The starting design was a 115-residue nanobody that sat with all three CDR loops against protein yippee-like 1 isoform X1 from Erythranthe guttata. All structures here were computed rather than measured, so every effect on binding is a prediction.

Target sequence: MEGPSLVCYEQNKDTRFFVCRHCKTHLSLYSEMLYRYPTSHVAIFGSMVNVDLLSDKHPIEPGETSAAAFCINCESQVGYKFIALRLETYALKTGRFMVDTSELLFWNGNHMVYADSGVPVQNA

Starting binder: QVQLQESGGGLVQPGGSLRLSCAASGSTRWILDFGWYRQPPGKQREWVATISIFGSTDYADSVKGRFAISRDNAKNTVYLQMNDLKPEDTAVYYCNAETFEGESWGQGTQVTVSS

Folding the sequences together gives this model.
């Protein structure tokens, strides 16, 4: 059985989105990135596309669970989805994703760049 | 917020090893990274190593190959294994943690490498 059709964003001067660093599968829009923590290579996203989830077997705290998020094409882990949170903040809310920006490339409207450094990808 | 307590410092001969630990307490559920910094006598604090919540590590050139940072997210603890210690590694070592709300620092632990 073939997997589901992938969501693909238009790639032009007016669009901004993130893709998997390894296979370039589209993963989220720039407008879905809510908070960024550059030193830690972490960003909080409101939603993602083309990811599979694996529920956390061993939650860190009672009443909190997360699911590991994987690119559905290459199976690289891109982060976690917050499934249940004991205490929400303005950054930590159920349904949001904590994403490893070192696993992403970014279409900035002109070039594909590494998401955490902004350095253009060679031959992109 | 997050409180950090280092341990494991001490006096060691050149070529020896030490393992530093830093335990986080308080609001510890999502520590985005831990870092180790050091302040040699009479010098400014300098970065040593960082480990992210995803396990990615980075090191200052002066310690690459000799030091190893690791973390245990379930215990909210970061470690620094220091091997092949040299007199220039003498410093107060500080633990640092970044959270969604900002960063926290420990009070430091003394490492002295001397004959």
């Amino acid at each position: 059985m073939e997997g589901p059709s992938l969501v693909c964003y238009e790639q032009n001067k007016d669009t901004r989105f993130f893709v998997c660093r390894h296979c370039k599968t589209h993963l989220s829009l720039y407008s879905e990135m809510l908070y960024r923590y550059p030193t830690s290579h972490v960003a909080i996203f409101g939603s993602m596309v083309n990811v599979d989830l694996l529920s956390d077997k061993h939650p860190i705290e009672p009443g909190e669970t997360s699911a590991a998020a994987f690119c559905i094409n290459c199976e690289s882990q891109v982060g976690y989805k917050f499934i249940a949170l004991r205490l929400e903040t303005y950054a930590l809310k159920t349904g949001r994703f904590m994403v490893d920006t070192s696993e992403l490339l970014f279409w900035n409207g002109n070039h594909m760049v590494y998401a955490d450094s902004g350095v253009p990808v060679q031959n992109a | 917020q997050v409180q950090l307590q280092e341990s494991g410092g001490g006096l060691v001969q050149p070529g020896g090893s030490l393992r530093l630990s830093c335990a986080a307490s308080g609001s510890t559920r999502w520590i985005l990274d831990f870092g180790w910094y050091r302040q040699p006598p009479g010098k400014q604090r300098e970065w040593v190593a960082t480990i992210s919540i995803f396990g990615s590590t980075d090191y200052a050139d002066s310690v690459k190959g000799r030091f190893a940072i690791s973390r245990d997210n379930a215990k909210n603890t970061v470690y620094l294994q220091m091997n092949d210690l040299k007199p220039e590694d003498t410093a107060v070592y500080y633990c640092n943690a970044e959270t969604f709300e900002g960063e926290s620092w420990g009070q430091g632990t003394q490492v002295t490498v001397s004959s």

Residues are numbered sequentially along each chain, not by an antibody scheme. In the binder's CDR1, Arg29 formed a salt bridge with target Glu64, Trp30 and Leu32 lay on largely nonpolar surface, and Asp33 hydrogen-bonded to target Ser40. CDR2 placed Ile53 and Phe54 against target Met98. From CDR3, Phe100 reached the same methionine, while Glu98 made another hydrogen bond to target Ser40. Each candidate was compared with the baseline, the best design up to that point.

The first candidate carried F100H, replacing a CDR3 phenylalanine that rested against target Tyr37, Ile44, Leu92 and Met98. Binding was modelled for this substitution, which hurt it. The variant could not be placed on the target with confidence, so its contacts were uncertain. Histidine keeps a flat ring but is more polar, which probably suited these hydrophobic neighbours poorly. The baseline kept Phe100.

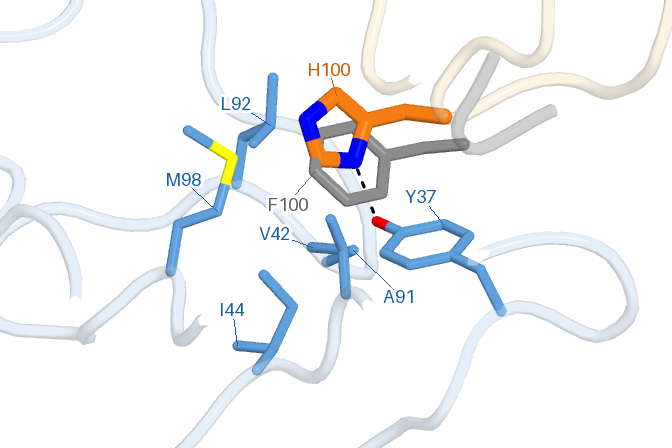
F100H is shown with the old side chain in gray, the new one in orange, and target residues including Tyr37, Ile44, Leu92 and Met98 in blue. Throughout, dashed lines are the polar contacts of just the one model drawn; the text goes by what most predictions agree on, which may be fewer bonds.

F100P exchanged the same ring, with its hydrophobic contacts, for proline. With F100P, the binder was predicted to grip the target about the same. Pro100 still touched target Tyr37 and Leu92, gave up Ile44 and Met98, and used its backbone to hydrogen-bond to Tyr37 and Tyr90. Elsewhere, binder Leu32 reached target Met98, and binder Glu101 gained packing and a hydrogen bond with target Thr89. These additions may have offset the missing ring. The substitution was not carried forward.

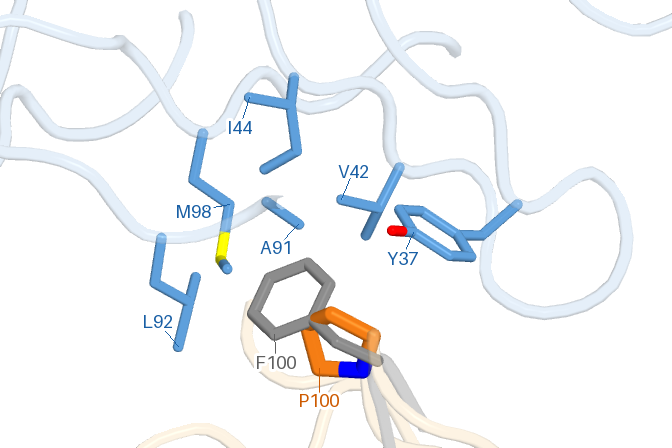
F100P is shown among target Tyr37, Val42, Ile44, Ala91, Leu92 and Met98.

In CDR2, F54Y added a hydroxyl to a ring that lay against target Val42, Gly79, Tyr80, Met98, Val99 and Asp100. This change decreased the binder's predicted affinity, and Phe54 stayed. No reliable bound arrangement emerged. The site, formed by the target's strands, may have offered the hydroxyl too little room or no well-placed partner to replace water.

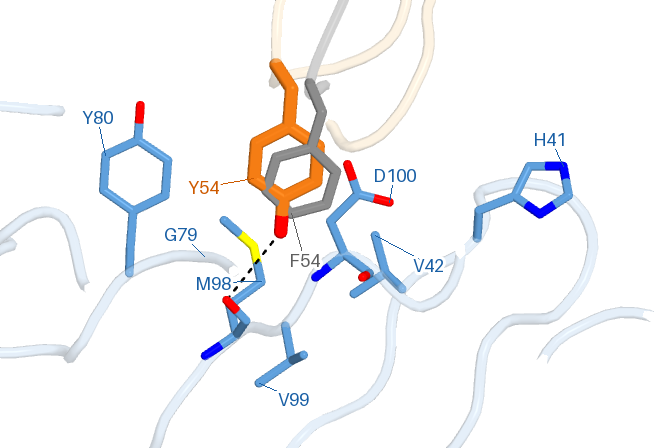
F54Y is shown at the target site that includes Val42, Gly79, Tyr80 and Met98.

Next door, I53G removed the binder side chain that leaned on target Met98. When I53G was introduced into the baseline, computed binding was greatly weakened, and the substitution was dropped. The model gave no dependable placement. Glycine offers no side chain for packing and frees the backbone, so it may also have loosened the loop presenting binder Phe54.

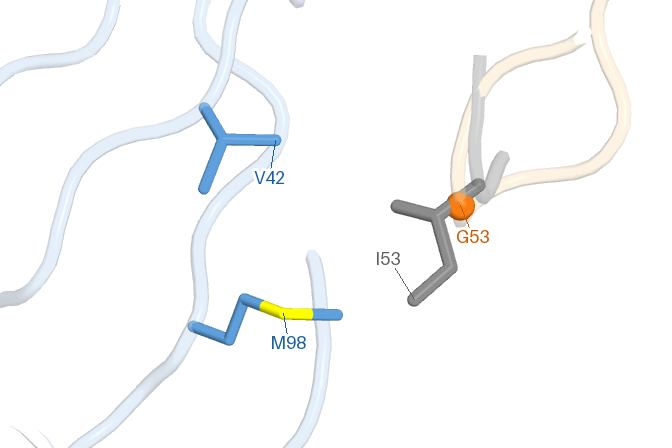
I53G is shown beside target Val42 and Met98.

F100Q put a flexible amide in place of the CDR3 ring that touched target Tyr37, Ile44, Leu92 and Met98. Its predicted effect on binding was detrimental, and the baseline stood. How this variant docked was unclear. Taken with histidine and proline, glutamine suggested that the position tolerated a smaller nonpolar residue more readily than a polar one.

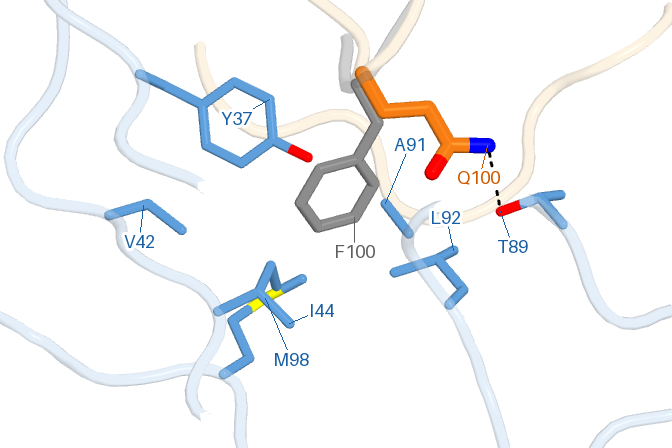
F100Q is shown with nearby target residues, including Tyr37, Ile44, Leu92 and Met98.

In CDR1, W30Y replaced the tryptophan lying on target Ser66, Phe82, Leu92 and Met98. Binding was evaluated for W30Y, which was predicted to help, and this candidate became the baseline. Tyr30 kept target Phe82 and Leu92 and traded the other contacts for Ile60, Glu61 and Glu64. It hydrogen-bonded to Glu64 and, through its own backbone, to Glu61. Binder Ile53 also reached target Ile60. Tyrosine probably suited this boundary between nonpolar surface and an acidic loop because it combines a compact ring with a hydroxyl.

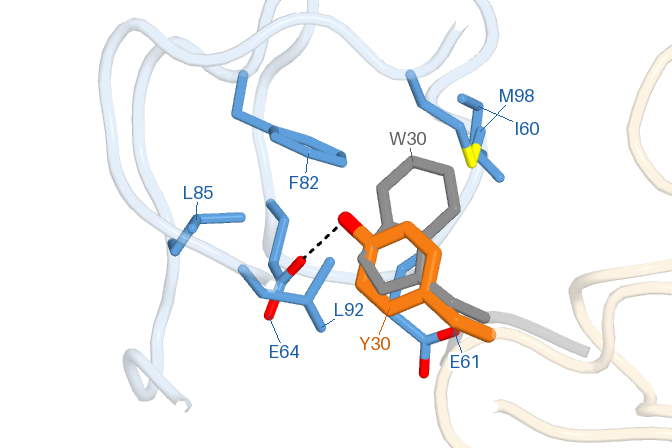
W30Y is shown with target residues including Ile60, Glu61, Glu64, Phe82 and Leu92.

F54K placed lysine where the CDR2 phenylalanine now contacted target Val42, Tyr80, Met98, Val99 and Asp100. With F54K, the binder was expected to hold the target far less well, so it was set aside. No trustworthy complex was obtained. Although target Asp100 was nearby, losing the ring and bringing a charge into mostly nonpolar surroundings likely cost more than any pairing could repay.

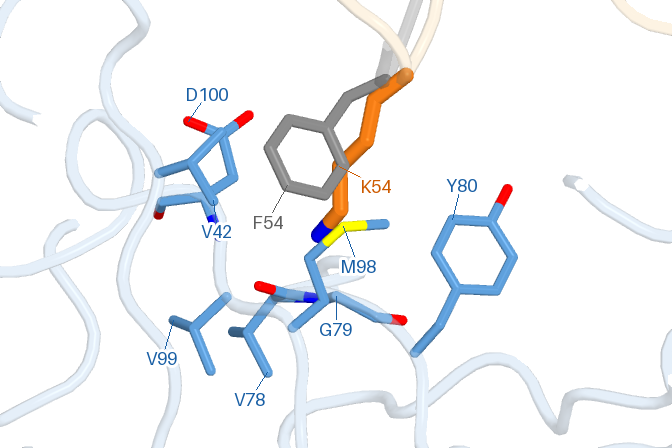
F54K is laid onto the earlier design's pose, near target Val42, Tyr80, Met98, Val99 and Asp100.

T28L enlarged a CDR1 threonine that only grazed target Glu61. The change lowered the computed affinity and was not kept. Leu28 likewise just brushed that glutamate, while binder Tyr30 lost its packing against target Glu64. The leucine seemed to add hydrophobic surface with nothing to cover it, and may have disturbed the neighbouring part of the loop.

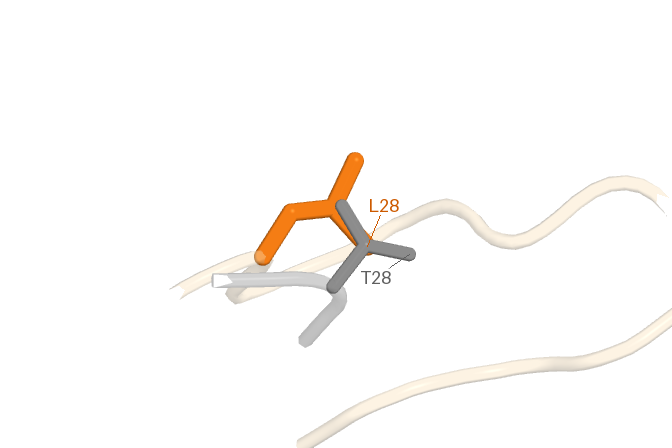
T28L is shown with no target residue close enough to be drawn.

I53M swapped the branched CDR2 side chain touching target Ile60 and Met98 for a longer, unbranched one. Once it was introduced, modelled binding was much weaker, and the baseline retained Ile53. The binder's position was too uncertain to read contacts from. Since both methionine and glycine fared badly, the site probably depended on isoleucine's stiff, branched shape, with hydrophobicity alone being insufficient.

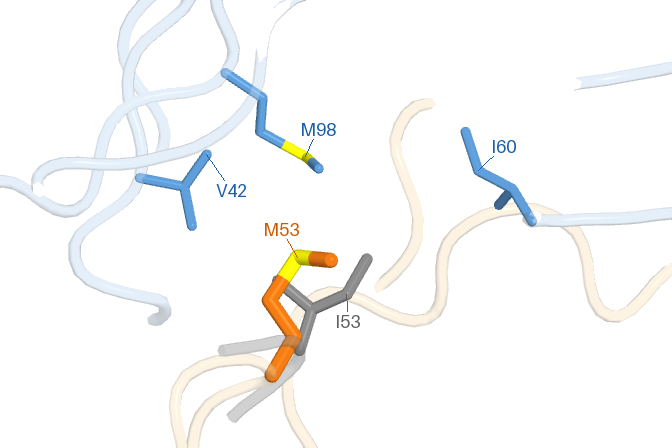
I53M is shown next to target Val42, Ile60 and Met98.

S56K changed a CDR2 serine that had no consistent contact with the target. The computed effect on binding was favorable, and Lys56 joined Tyr30 in the baseline. The lysine formed salt bridges with target Asp100 and Glu103 and a hydrogen bond with Ser102. Its length and positive charge apparently let it use an acidic patch beyond serine's reach, without sacrificing an existing contact.

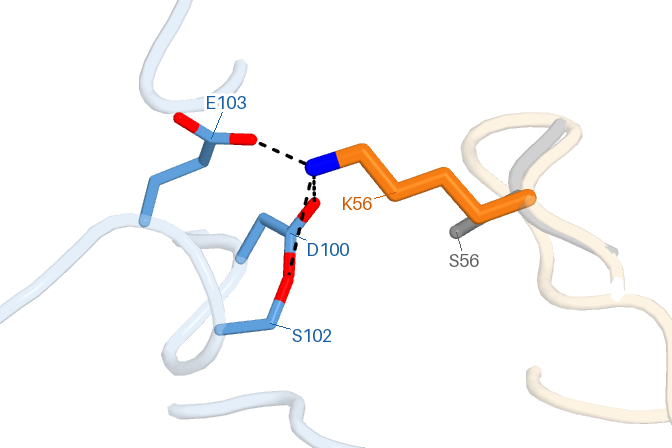
S56K is shown with target Asp100, Ser102 and Glu103.

F54S put a small polar residue in place of the binder ring seated on target Val42, Tyr80, Met98, Val99 and Asp100. Binding was computed for this candidate and suffered badly, leaving the baseline unchanged. The variant found no convincing fit. Serine presumably left most of the surface beneath the ring uncovered.

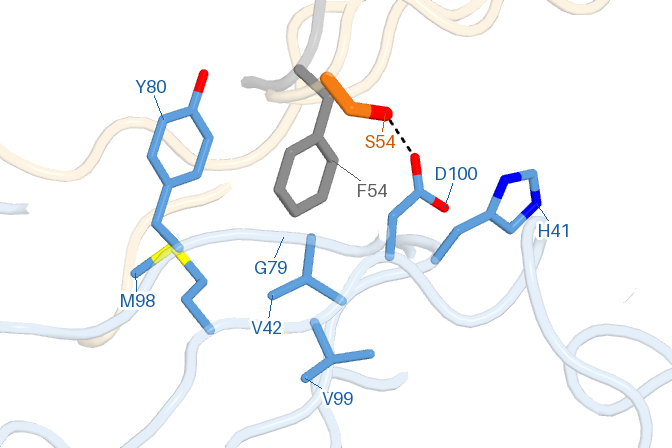
F54S is shown against target residues including Val42, Tyr80, Met98 and Val99.

F54H offered an imidazole to the same target residues that the CDR2 phenylalanine covered. With F54H, the predicted grip on the target was far worse, and Phe54 again remained. The binding geometry was unresolved. Tyrosine, lysine, serine and histidine had all lost ground here, which suggested that the site needed a nonpolar group of phenylalanine's size and that aromatic character was not enough.

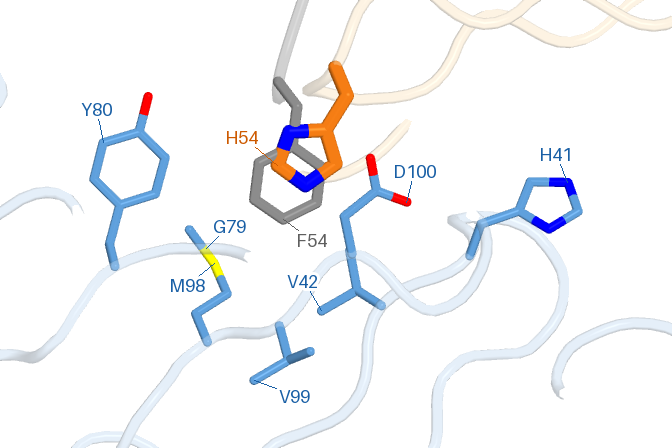
F54H is shown with target residues including His41, Val42, Tyr80 and Met98.

Y30L replaced the CDR1 tyrosine that touched target Ile60, Phe82 and Leu92 and both packed against and hydrogen-bonded to Glu61 and Glu64. The change decreased the binder's expected affinity, so Tyr30 was retained. Leu30 preserved the hydrophobic contacts but lost those with the glutamates. Binder Arg29 gained contact with target Leu92 and escaped the like charge of target Arg86, evidently without making up the difference. Tyrosine's value therefore seemed to lie partly in engaging the acidic loop.

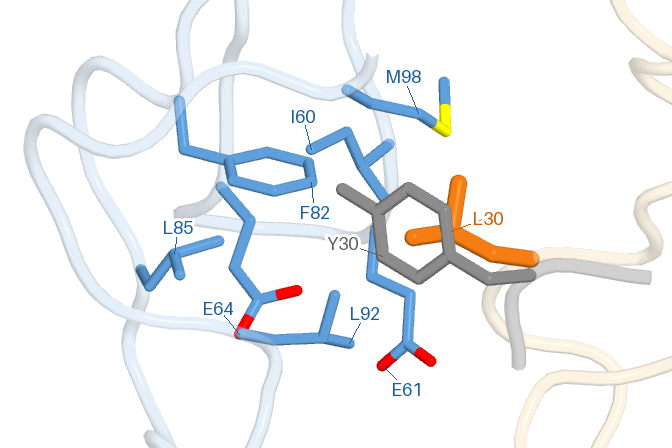
Y30L is shown among target residues including Ile60, Glu61, Glu64, Phe82 and Leu92.

D58R reversed the charge of a CDR2 aspartate that had no stable partner on the target. When it was introduced, predicted binding improved, and Arg58 was carried forward. The arginine hydrogen-bonded to the backbone of target Thr39 and to His41, against which it also lay. Binder Phe100 gained contact with target Ala91 and a hydrogen bond from its backbone to Tyr90, while binder Leu32 lost contact with target Ser40. Arginine's reach and hydrogen-bond donors offered a likely explanation, as it formed no salt bridge.

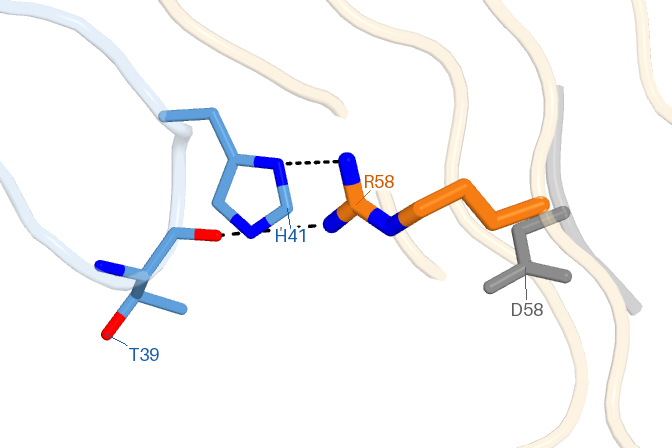
D58R is shown beside target Thr39 and His41.

In CDR3, E98D shortened a glutamate that by then only skimmed target Thr39 and Ser40. The modelled effect on binding was detrimental, and Glu98 stayed. Asp98 hydrogen-bonded to both target residues, and binder Leu32 regained target Ser40. However, binder Asp33 lost its hydrogen bond to that serine, and binder Arg58 lost both its bond to the target's Thr39 backbone and its packing on His41. The new bonds appeared to come at the expense of more useful ones.

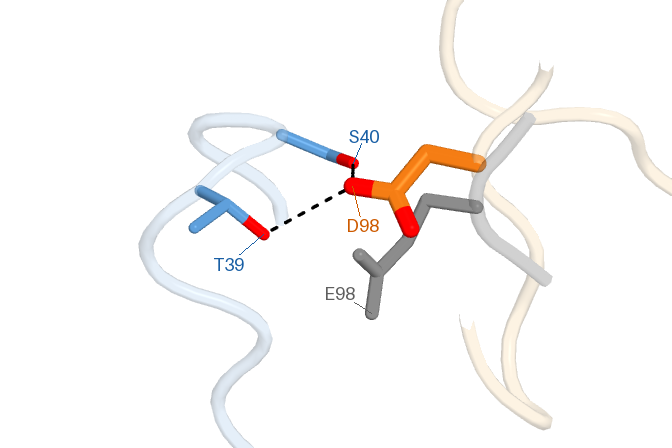
E98D is shown with target Thr39 and Ser40.

D33S removed the charge from a CDR1 residue that touched and hydrogen-bonded to target Ser40. Binding was evaluated for D33S, which helped in the prediction, making this candidate the baseline. Ser33 kept both interactions, while binder Glu98 gained packing against target Tyr37 and a hydrogen bond to the backbone of Ser40. A smaller, neutral residue may have eased crowding or repulsion between the binder's carboxylates, letting Glu98 settle closer.

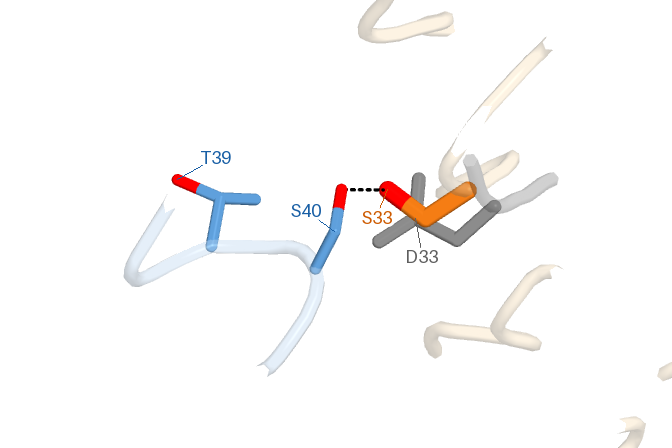
D33S is shown near target Thr39 and Ser40.

The best design overall was W30Y/D33S/S56K/D58R. It was predicted to bind far better than the starting nanobody, and its interface was modelled with confidence.

Final binder: QVQLQESGGGLVQPGGSLRLSCAASGSTRYILSFGWYRQPPGKQREWVATISIFGKTRYADSVKGRFAISRDNAKNTVYLQMNDLKPEDTAVYYCNAETFEGESWGQGTQVTVSS

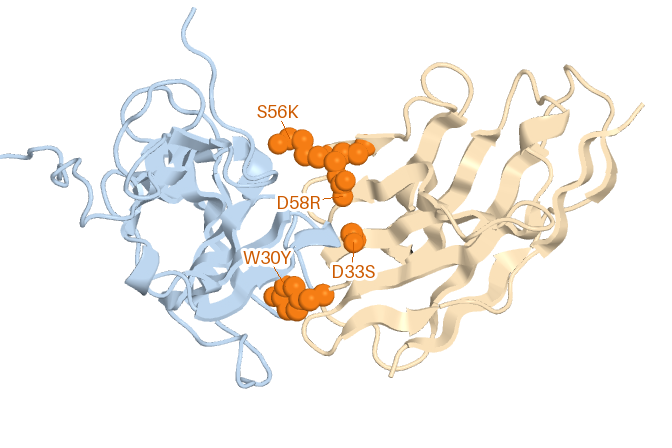
The whole final complex is shown with the target in pale blue, the binder in pale orange, and the side chains that differ from the start as orange spheres.

Overall, the predictions favored a nonpolar centre over target Val42, Met98 and their neighbours. Binder Phe54 and Ile53 appeared to carry that centre, since every replacement tried at either was worse, usually by a wide margin. Binder Phe100 covered the adjoining surface around target Tyr37 and Leu92, where proline was tolerated but polar side chains were not. Binder Leu32 and Arg29 made contacts in both the starting and final designs, though neither was varied.

Around the centre, the predictions favored polar groups matched to their surroundings. On the binder, that meant tyrosine at 30 to span hydrophobic surface and the target's Glu61 and Glu64, and a long cation at 56 for target Asp100 and Glu103. It also meant a long hydrogen-bond donor at 58 for target Thr39 and His41, and a small neutral hydroxyl at 33 to share target Ser40 with a full-length glutamate at 98. The models argued against adding polarity or charge to the centre, giving up the branched side chain at 53, placing a larger hydrophobic residue at the scarcely engaged position 28, or gaining a hydrogen bond at the cost of those its neighbours already made.